The target is a RelE/ParE family toxin of a type II toxin-antitoxin system from Nisaea.

Target sequence: MKWRLEIDARAAKELRTFPADIKARILRIGELLTEFGPENVGQPHVRHLKDKLWEIRASGRDGIGRALYFITEGRRIVILSVFIKKTRKAPDRETAKAIKRMLDHG

Starting nanobody, numbered sequentially along the chain: QVQLQESGGGLVQPGGSLRLSCAASGSSIRDKDVGWYRQAPGKQREPVAISVTEDSHIYAEPVKGRFTISRDNAQNKVYLQMNSLKPEDTAVYYCWLYYLSTRSRSWGQGTQVTVSS

Modelled complex:
Amino acid sequence: MKWRLEIDARAAKELRTFPADIKARILRIGELLTEFGPENVGQPHVRHLKDKLWEIRASGRDGIGRALYFITEGRRIVILSVFIKKTRKAPDRETAKAIKRMLDHG
Amino acid sequence: QVQLQESGGGLVQPGGSLRLSCAASGSSIRDKDVGWYRQAPGKQREPVAISVTEDSHIYAEPVKGRFTISRDNAQNKVYLQMNSLKPEDTAVYYCWLYYLSTRSRSWGQGTQVTVSS
């Protein structure tokens, strides 16, 4: 059964403002998750944050893009929020936003 | 135009080893995802391994621990060392290269690997 990549509409809107190379790399890592299965894609591309929440890390020329996602029933990988951040720790605001959106996807 | 040429396929007994090579010309592999897909008769083409950087490789579950991908950016080549081969590994193996800017792939013509007694 094939994995599917989905993106929350609000996260898609956020992603449109990213530099093209960072956006492309985030989406490419999402494709890798679907092609190989999320259990087979690890660091440095993704890492576990807490509970069901995971993070994509995508390097570009002018920064590092981050996408918070979770894995849910039906082999679905859902990108919940995206941001550009220079520190390793995800900001509490972005994590809280992702958790709230996660509830909308079940 | 990039051209990808696979070599190293053949007939091997179960438990044996093969090393596949892919030579790229017309484009550098240095900043690109490169890897291997395979297609068995009557089945869909499936991913085998991908090299994202010199230090980052991803493997499909059926080949983990048995196959090793590597790349040589200076010689513009990609390799797949296949150990402990099983009949289920029988397929045409395709080298591919991914262009991030266009989100597109280039494919080689494939090399046949047959694992049989």

All structures and binding outcomes described here are computed predictions, not measurements.

## Trial 1: Asp33 and Tyr98

Q: The nanobody's Asp33, in CDR1, forms salt bridges with the target's helical Arg25 and Arg28. Its Tyr98, in CDR3, rests against Arg28 and hydrogen-bonds to target Glu31. What follows from Asp33→Val with Tyr98→Phe?

A: The pair is predicted to be very harmful, and the starting design remains the baseline. No reliable bound arrangement emerges. Losing a charge and a hydroxyl probably removes polar anchors, though their shares cannot be separated.

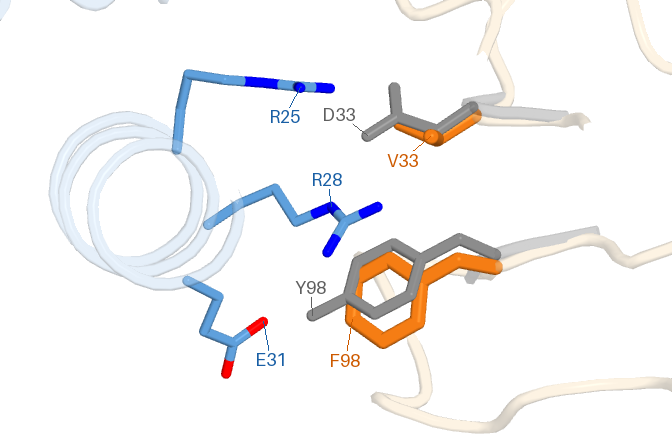
Asp33→Val and Tyr98→Phe, laid onto the earlier pose near target Arg25, Arg28 and Glu31, with old side chains gray, new ones orange and target residues blue. Only one of the repeated predictions is pictured each time, with dashes for its possible hydrogen bonds; only those that persist from model to model count as bonds in the text.

## Trial 2: Tyr98 and Leu100

Q: Near Tyr98 in CDR3, Leu100 lies against target Ala24, Arg25 and Arg28. How does Tyr98→Glu with Leu100→Met fare?

A: The predicted effect is strongly negative. Glu98 gains a salt bridge with Arg28 but sits close to the like-charged Glu31, while Met100 touches only Arg25. Repulsion and reduced packing may both contribute.

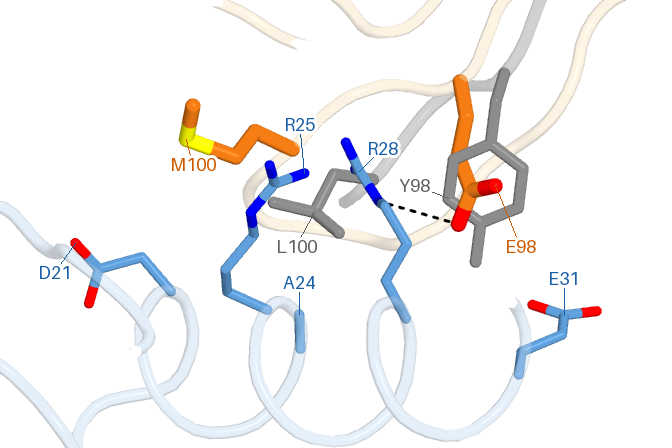
Tyr98→Glu and Leu100→Met, with target Asp21, Ala24, Arg25, Arg28 and Glu31.

## Trial 3: Arg105

Q: Arg105 in CDR3 forms a salt bridge with target Glu35 but lies near the positive Arg28. What does Arg105→Lys do?

A: It is predicted to be neutral, so the baseline stands. Lysine keeps both the attraction and the repulsion, which probably explains the similar result.

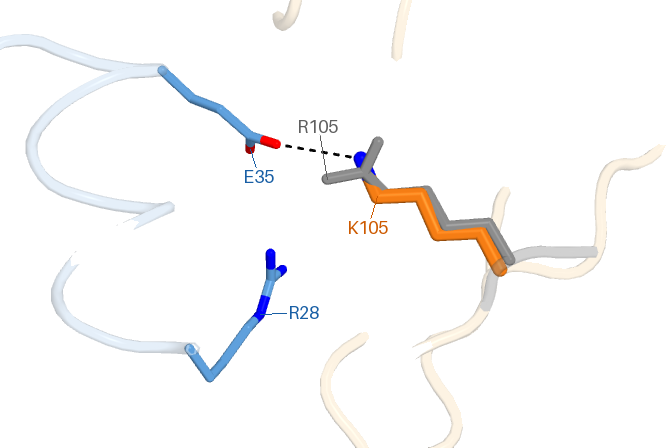
Arg105→Lys, with target Arg28 and Glu35.

## Trial 4: Leu100

Q: What if Leu100→Met is made alone, at the position covering target Ala24, Arg25 and Arg28?

A: This variant ranks worse. Methionine reaches the same residues, so the contacts do not explain the drop.

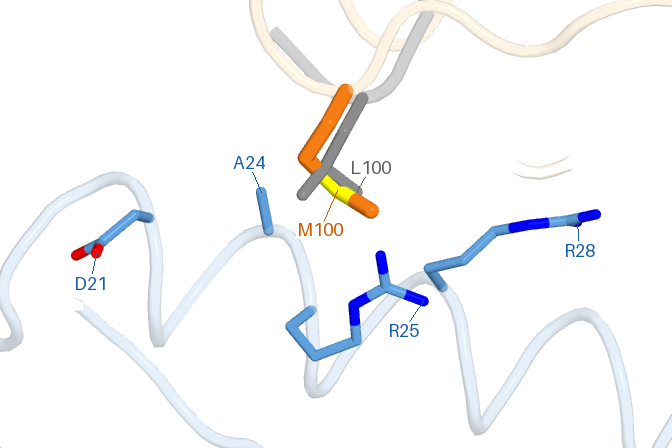
Leu100→Met, with target Asp21, Ala24, Arg25 and Arg28.

## Trial 5: Arg103

Q: Arg103 in CDR3 leans on target Leu27 and forms a salt bridge with Glu31. What is the effect of Arg103→Ser?

A: The mutation is predicted to be harmless, and the baseline is unchanged. Serine makes no lasting contact with the target, suggesting that this salt bridge contributes little. Exposed charge pairs often gain little over contact with water.

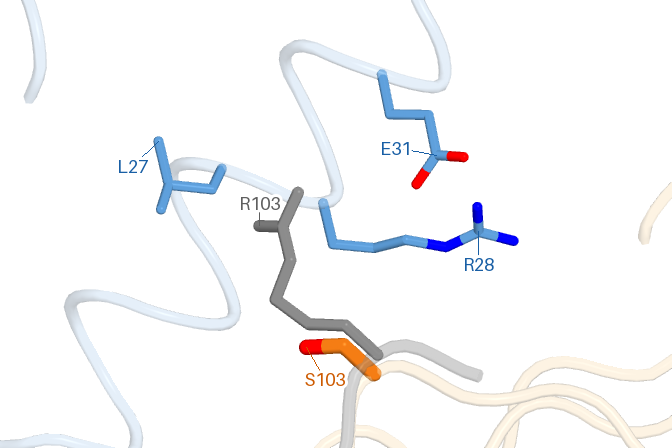
Arg103→Ser, with target Leu27, Arg28 and Glu31.

## Trial 6: Ile50 and Leu100

Q: Ile50 in CDR2 sits against the target's hydrophobic Leu32 and Phe36, and Leu100 covers Ala24, Arg25 and Arg28. How does Ile50→Tyr with Leu100→Gly compare?

A: The combination is computed to be highly unfavorable. Tyr50 still meets Leu32 and Phe36, but Gly100 has no stable contact. The missing side chain, a looser loop or tyrosine's bulk could each be responsible.

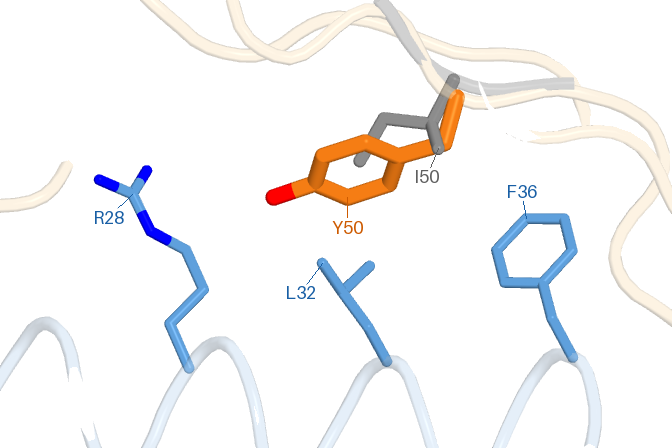
Ile50→Tyr, with target Arg28, Leu32 and Phe36.

## Trial 7: Tyr98

Q: Tyr98 offers a ring to target Arg28 and a hydroxyl to Glu31. What happens with Tyr98→Gln?

A: The predicted effect is negative. Glutamine still touches Arg28 but makes no hydrogen bond to Glu31. Being polar is apparently not enough without tyrosine's reach and shape.

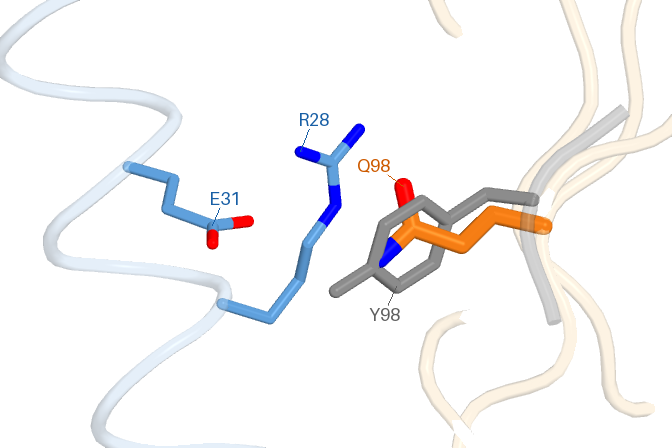
Tyr98→Gln, with target Arg28 and Glu31.

## Trial 8: Tyr59

Q: Tyr59 in CDR2 only grazes target Phe36 and Asn40. What comes of Tyr59→Ile?

A: It is predicted to be deleterious. Isoleucine is just as peripheral, but the nanobody's Lys64 no longer rests against Asn40. Tyr59 may therefore help position its neighbors.

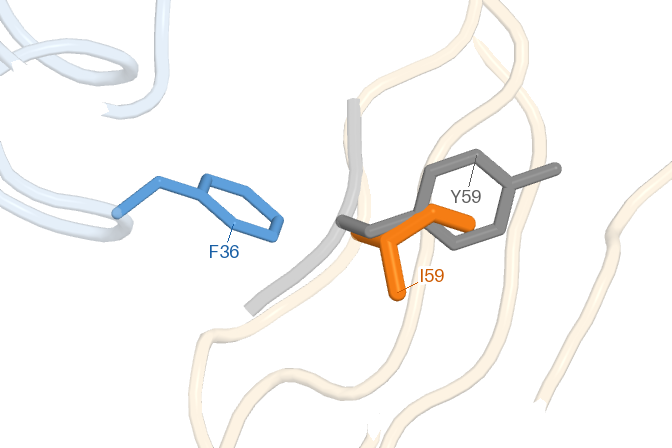
Tyr59→Ile, with target Phe36.

## Trial 9: Tyr98

Q: How does the larger ring of Tyr98→Trp fare beside target Arg28 and Glu31?

A: The design ranks worse. Trp98 keeps the Arg28 contact but lacks the bond to Glu31. The nanobody's Trp96 now touches Arg28 while Leu100 loses it. Added contacts elsewhere seem not to make up for tyrosine's fit.

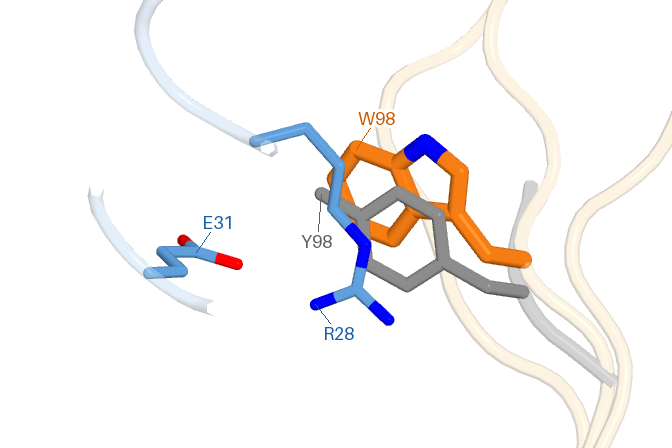
Tyr98→Trp, with target Arg28 and Glu31.

## Trial 10: Tyr98

Q: What does Tyr98→Pro do at this same contact with target Arg28 and Glu31?

A: Proline is computed to be unfavorable. It touches Arg28 without bonding to Glu31, and the nanobody's Leu100 loses Arg25 and Arg28. Its constrained backbone may also reshape CDR3.

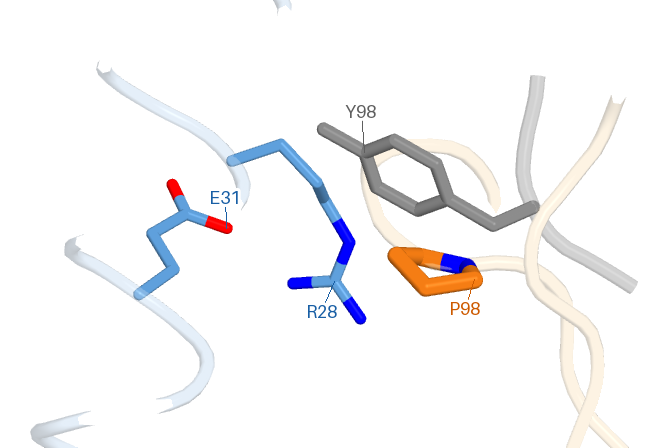
Tyr98→Pro, with target Arg28 and Glu31.

## Trial 11: Arg103 and Arg105

Q: Arg103 contacts target Leu27 and pairs with Glu31, while Arg105 pairs with Glu35. What results from Arg103→Asn with Arg105→Ile?

A: Together they are predicted to be strongly deleterious. Neither new residue holds a target contact. The nanobody's Ile50 also loses Leu32, and Leu100 loses Arg28. Removing both positive charges may loosen the interface, although either new side chain could itself be at fault.

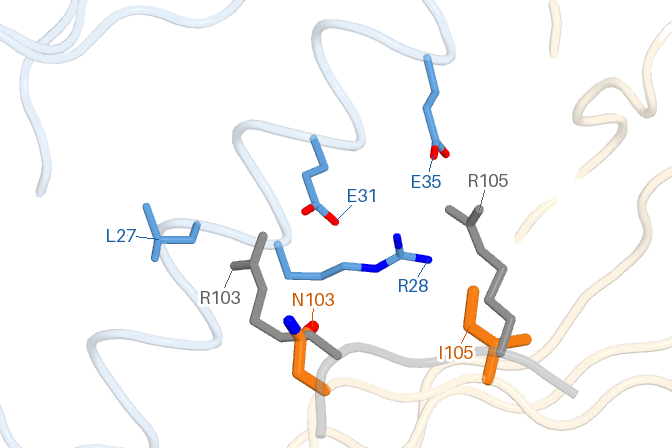
Arg103→Asn and Arg105→Ile, with target Leu27, Arg28, Glu31 and Glu35.

## Trial 12: Arg105

Q: With Arg103 in place, what does Arg105→Leu do at the position near target Glu35 and Arg28?

A: It is predicted to be neutral, and the starting design is still the baseline. Leucine makes no persistent target contact. Losing the attraction to Glu35 may be offset by ending the repulsion from Arg28.

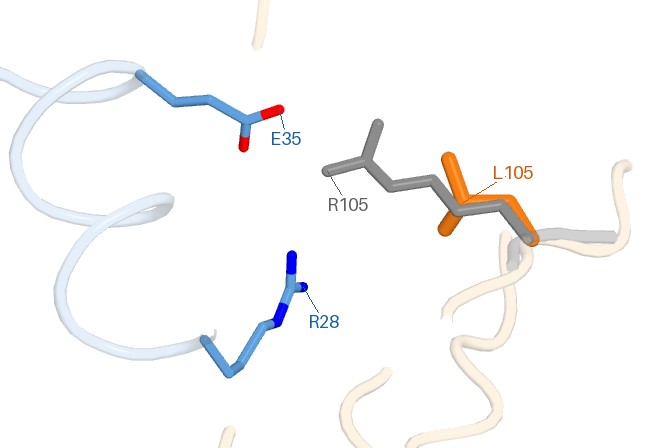
Arg105→Leu, with target Arg28 and Glu35.

## Trial 13: Ile50 and Leu100

Q: Ile50 meets target Leu32 and Phe36, and Leu100 meets Ala24, Arg25 and Arg28. How does Ile50→Met with Leu100→Asp fare?

A: The pair is predicted to be beneficial, and both mutations enter the baseline. Met50 keeps the hydrophobic contacts, while Asp100 trades leucine's packing for a salt bridge with Arg25. An acid plausibly suits this arginine-rich patch, and flexible methionine may settle well against Phe36. Neither is tested alone, so the credit belongs to the pair.

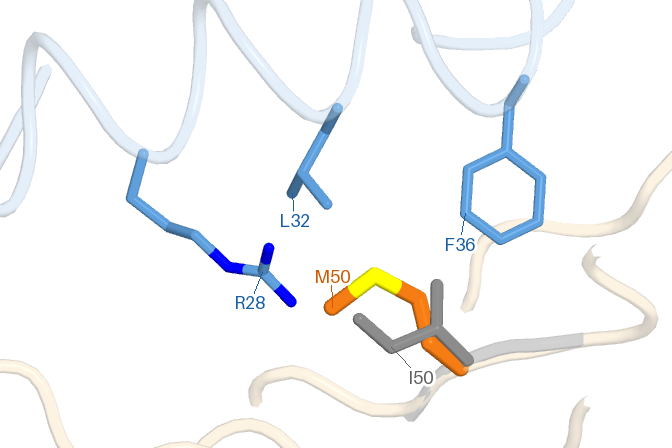
Ile50→Met, with target Arg28, Leu32 and Phe36.

## Trial 14: Arg103

Q: In this baseline, Arg103 only brushes target Leu27. What does Arg103→Val do?

A: The variant ranks far worse and is dropped. Val103 nestles against Ala24 and Leu27, but contacts shift across the interface. The nanobody's Asp33 loses its salt bridge with Arg25, Ser56 exchanges target His45 for the Gln43 backbone, and Ala60 leaves Phe36. Since serine was tolerated in the earlier baseline, the cause may be valine pulling the pose out of register rather than the loss of arginine.

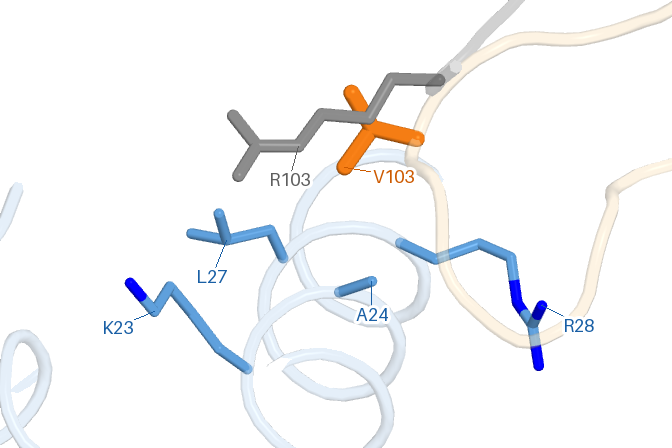
Arg103→Val, with target Lys23, Ala24, Leu27 and Arg28.

## Trial 15: Arg105

Q: Arg105 still pairs with target Glu35 close to Arg28. What does Arg105→Lys do now that Met50 and Asp100 are present?

A: This time it is predicted to be helpful, and Lys105 joins the baseline. Its charge partners are the same as arginine's, so the contacts do not account for the gain. The contrast with trial 3 suggests that a mutation's effect depends on the surrounding sequence.

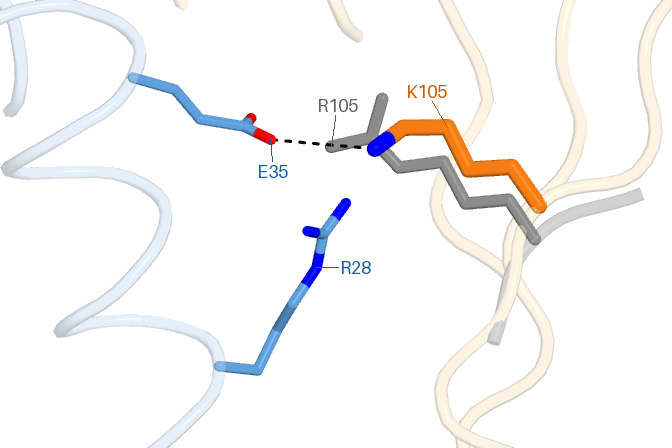
Arg105→Lys, with target Arg28 and Glu35.

## Trial 16: Val52

Q: Val52 in CDR2 rests against His45 in a target loop. What is the effect of Val52→Thr?

A: The predicted effect is positive, and Thr52 is carried forward. Threonine keeps the contact and adds a hydrogen bond to His45, while the nanobody's Ser56 loses its own. The nanobody's Glu54 now touches His45 and forms a salt bridge with target Arg57. A hydroxyl on a valine-like shape probably suits the polar histidine ring.

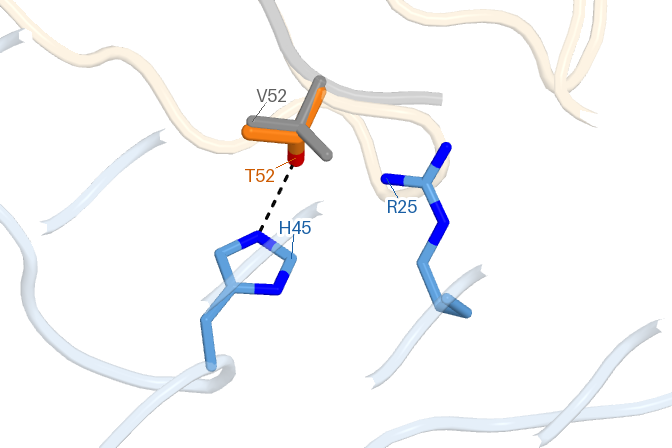
Val52→Thr, with target Arg25 and His45.

## What the target wants

The best design carries Ile50→Met, Val52→Thr, Leu100→Asp and Arg105→Lys. It ranks far better than the start, and its interface is predicted with confidence.

Final sequence: QVQLQESGGGLVQPGGSLRLSCAASGSSIRDKDVGWYRQAPGKQREPVAMSTTEDSHIYAEPVKGRFTISRDNAQNKVYLQMNSLKPEDTAVYYCWLYYDSTRSKSWGQGTQVTVSS

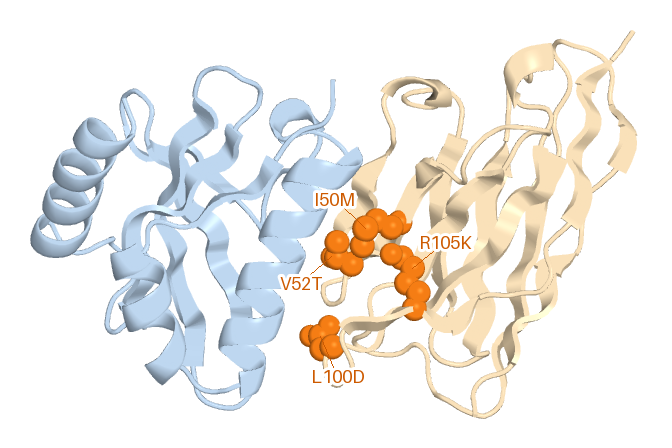
The whole final complex, with the target pale blue, the nanobody pale orange and side chains that differ from the start as orange spheres.

The predictions favor acids facing the target's helical arginines: Asp33 for Arg25 and Arg28, and Asp100 for Arg25. At nanobody position 98, tyrosine outranks every replacement tried. It retains only its Arg28 contact in the final model, so its shape may matter as much as its hydroxyl.

Around target Phe36, the models favor hydrophobic cover from Pro47, Met50, Ile58 and Ala60, with Met50 also reaching Leu32. Polar partners surround this patch. The nanobody's Tyr37 hydrogen-bonds to Glu35, and Glu61 and Lys64 to Asn40. At the target's loop, the small, polar Thr52 engages His45 and Ser56 bonds to the Gln43 backbone, while Glu54 reaches Arg57 on a strand. Lysine is favored at position 105 in the later baseline, although its salt bridge with Glu35 is absent from the final model.

The predictions argue against replacing the nanobody's Tyr98 or Tyr59, and against methionine at 100 or valine at 103. They also disfavor the combinations that remove Asp33, strip both CDR3 positive charges, or pair Tyr50 with Gly100.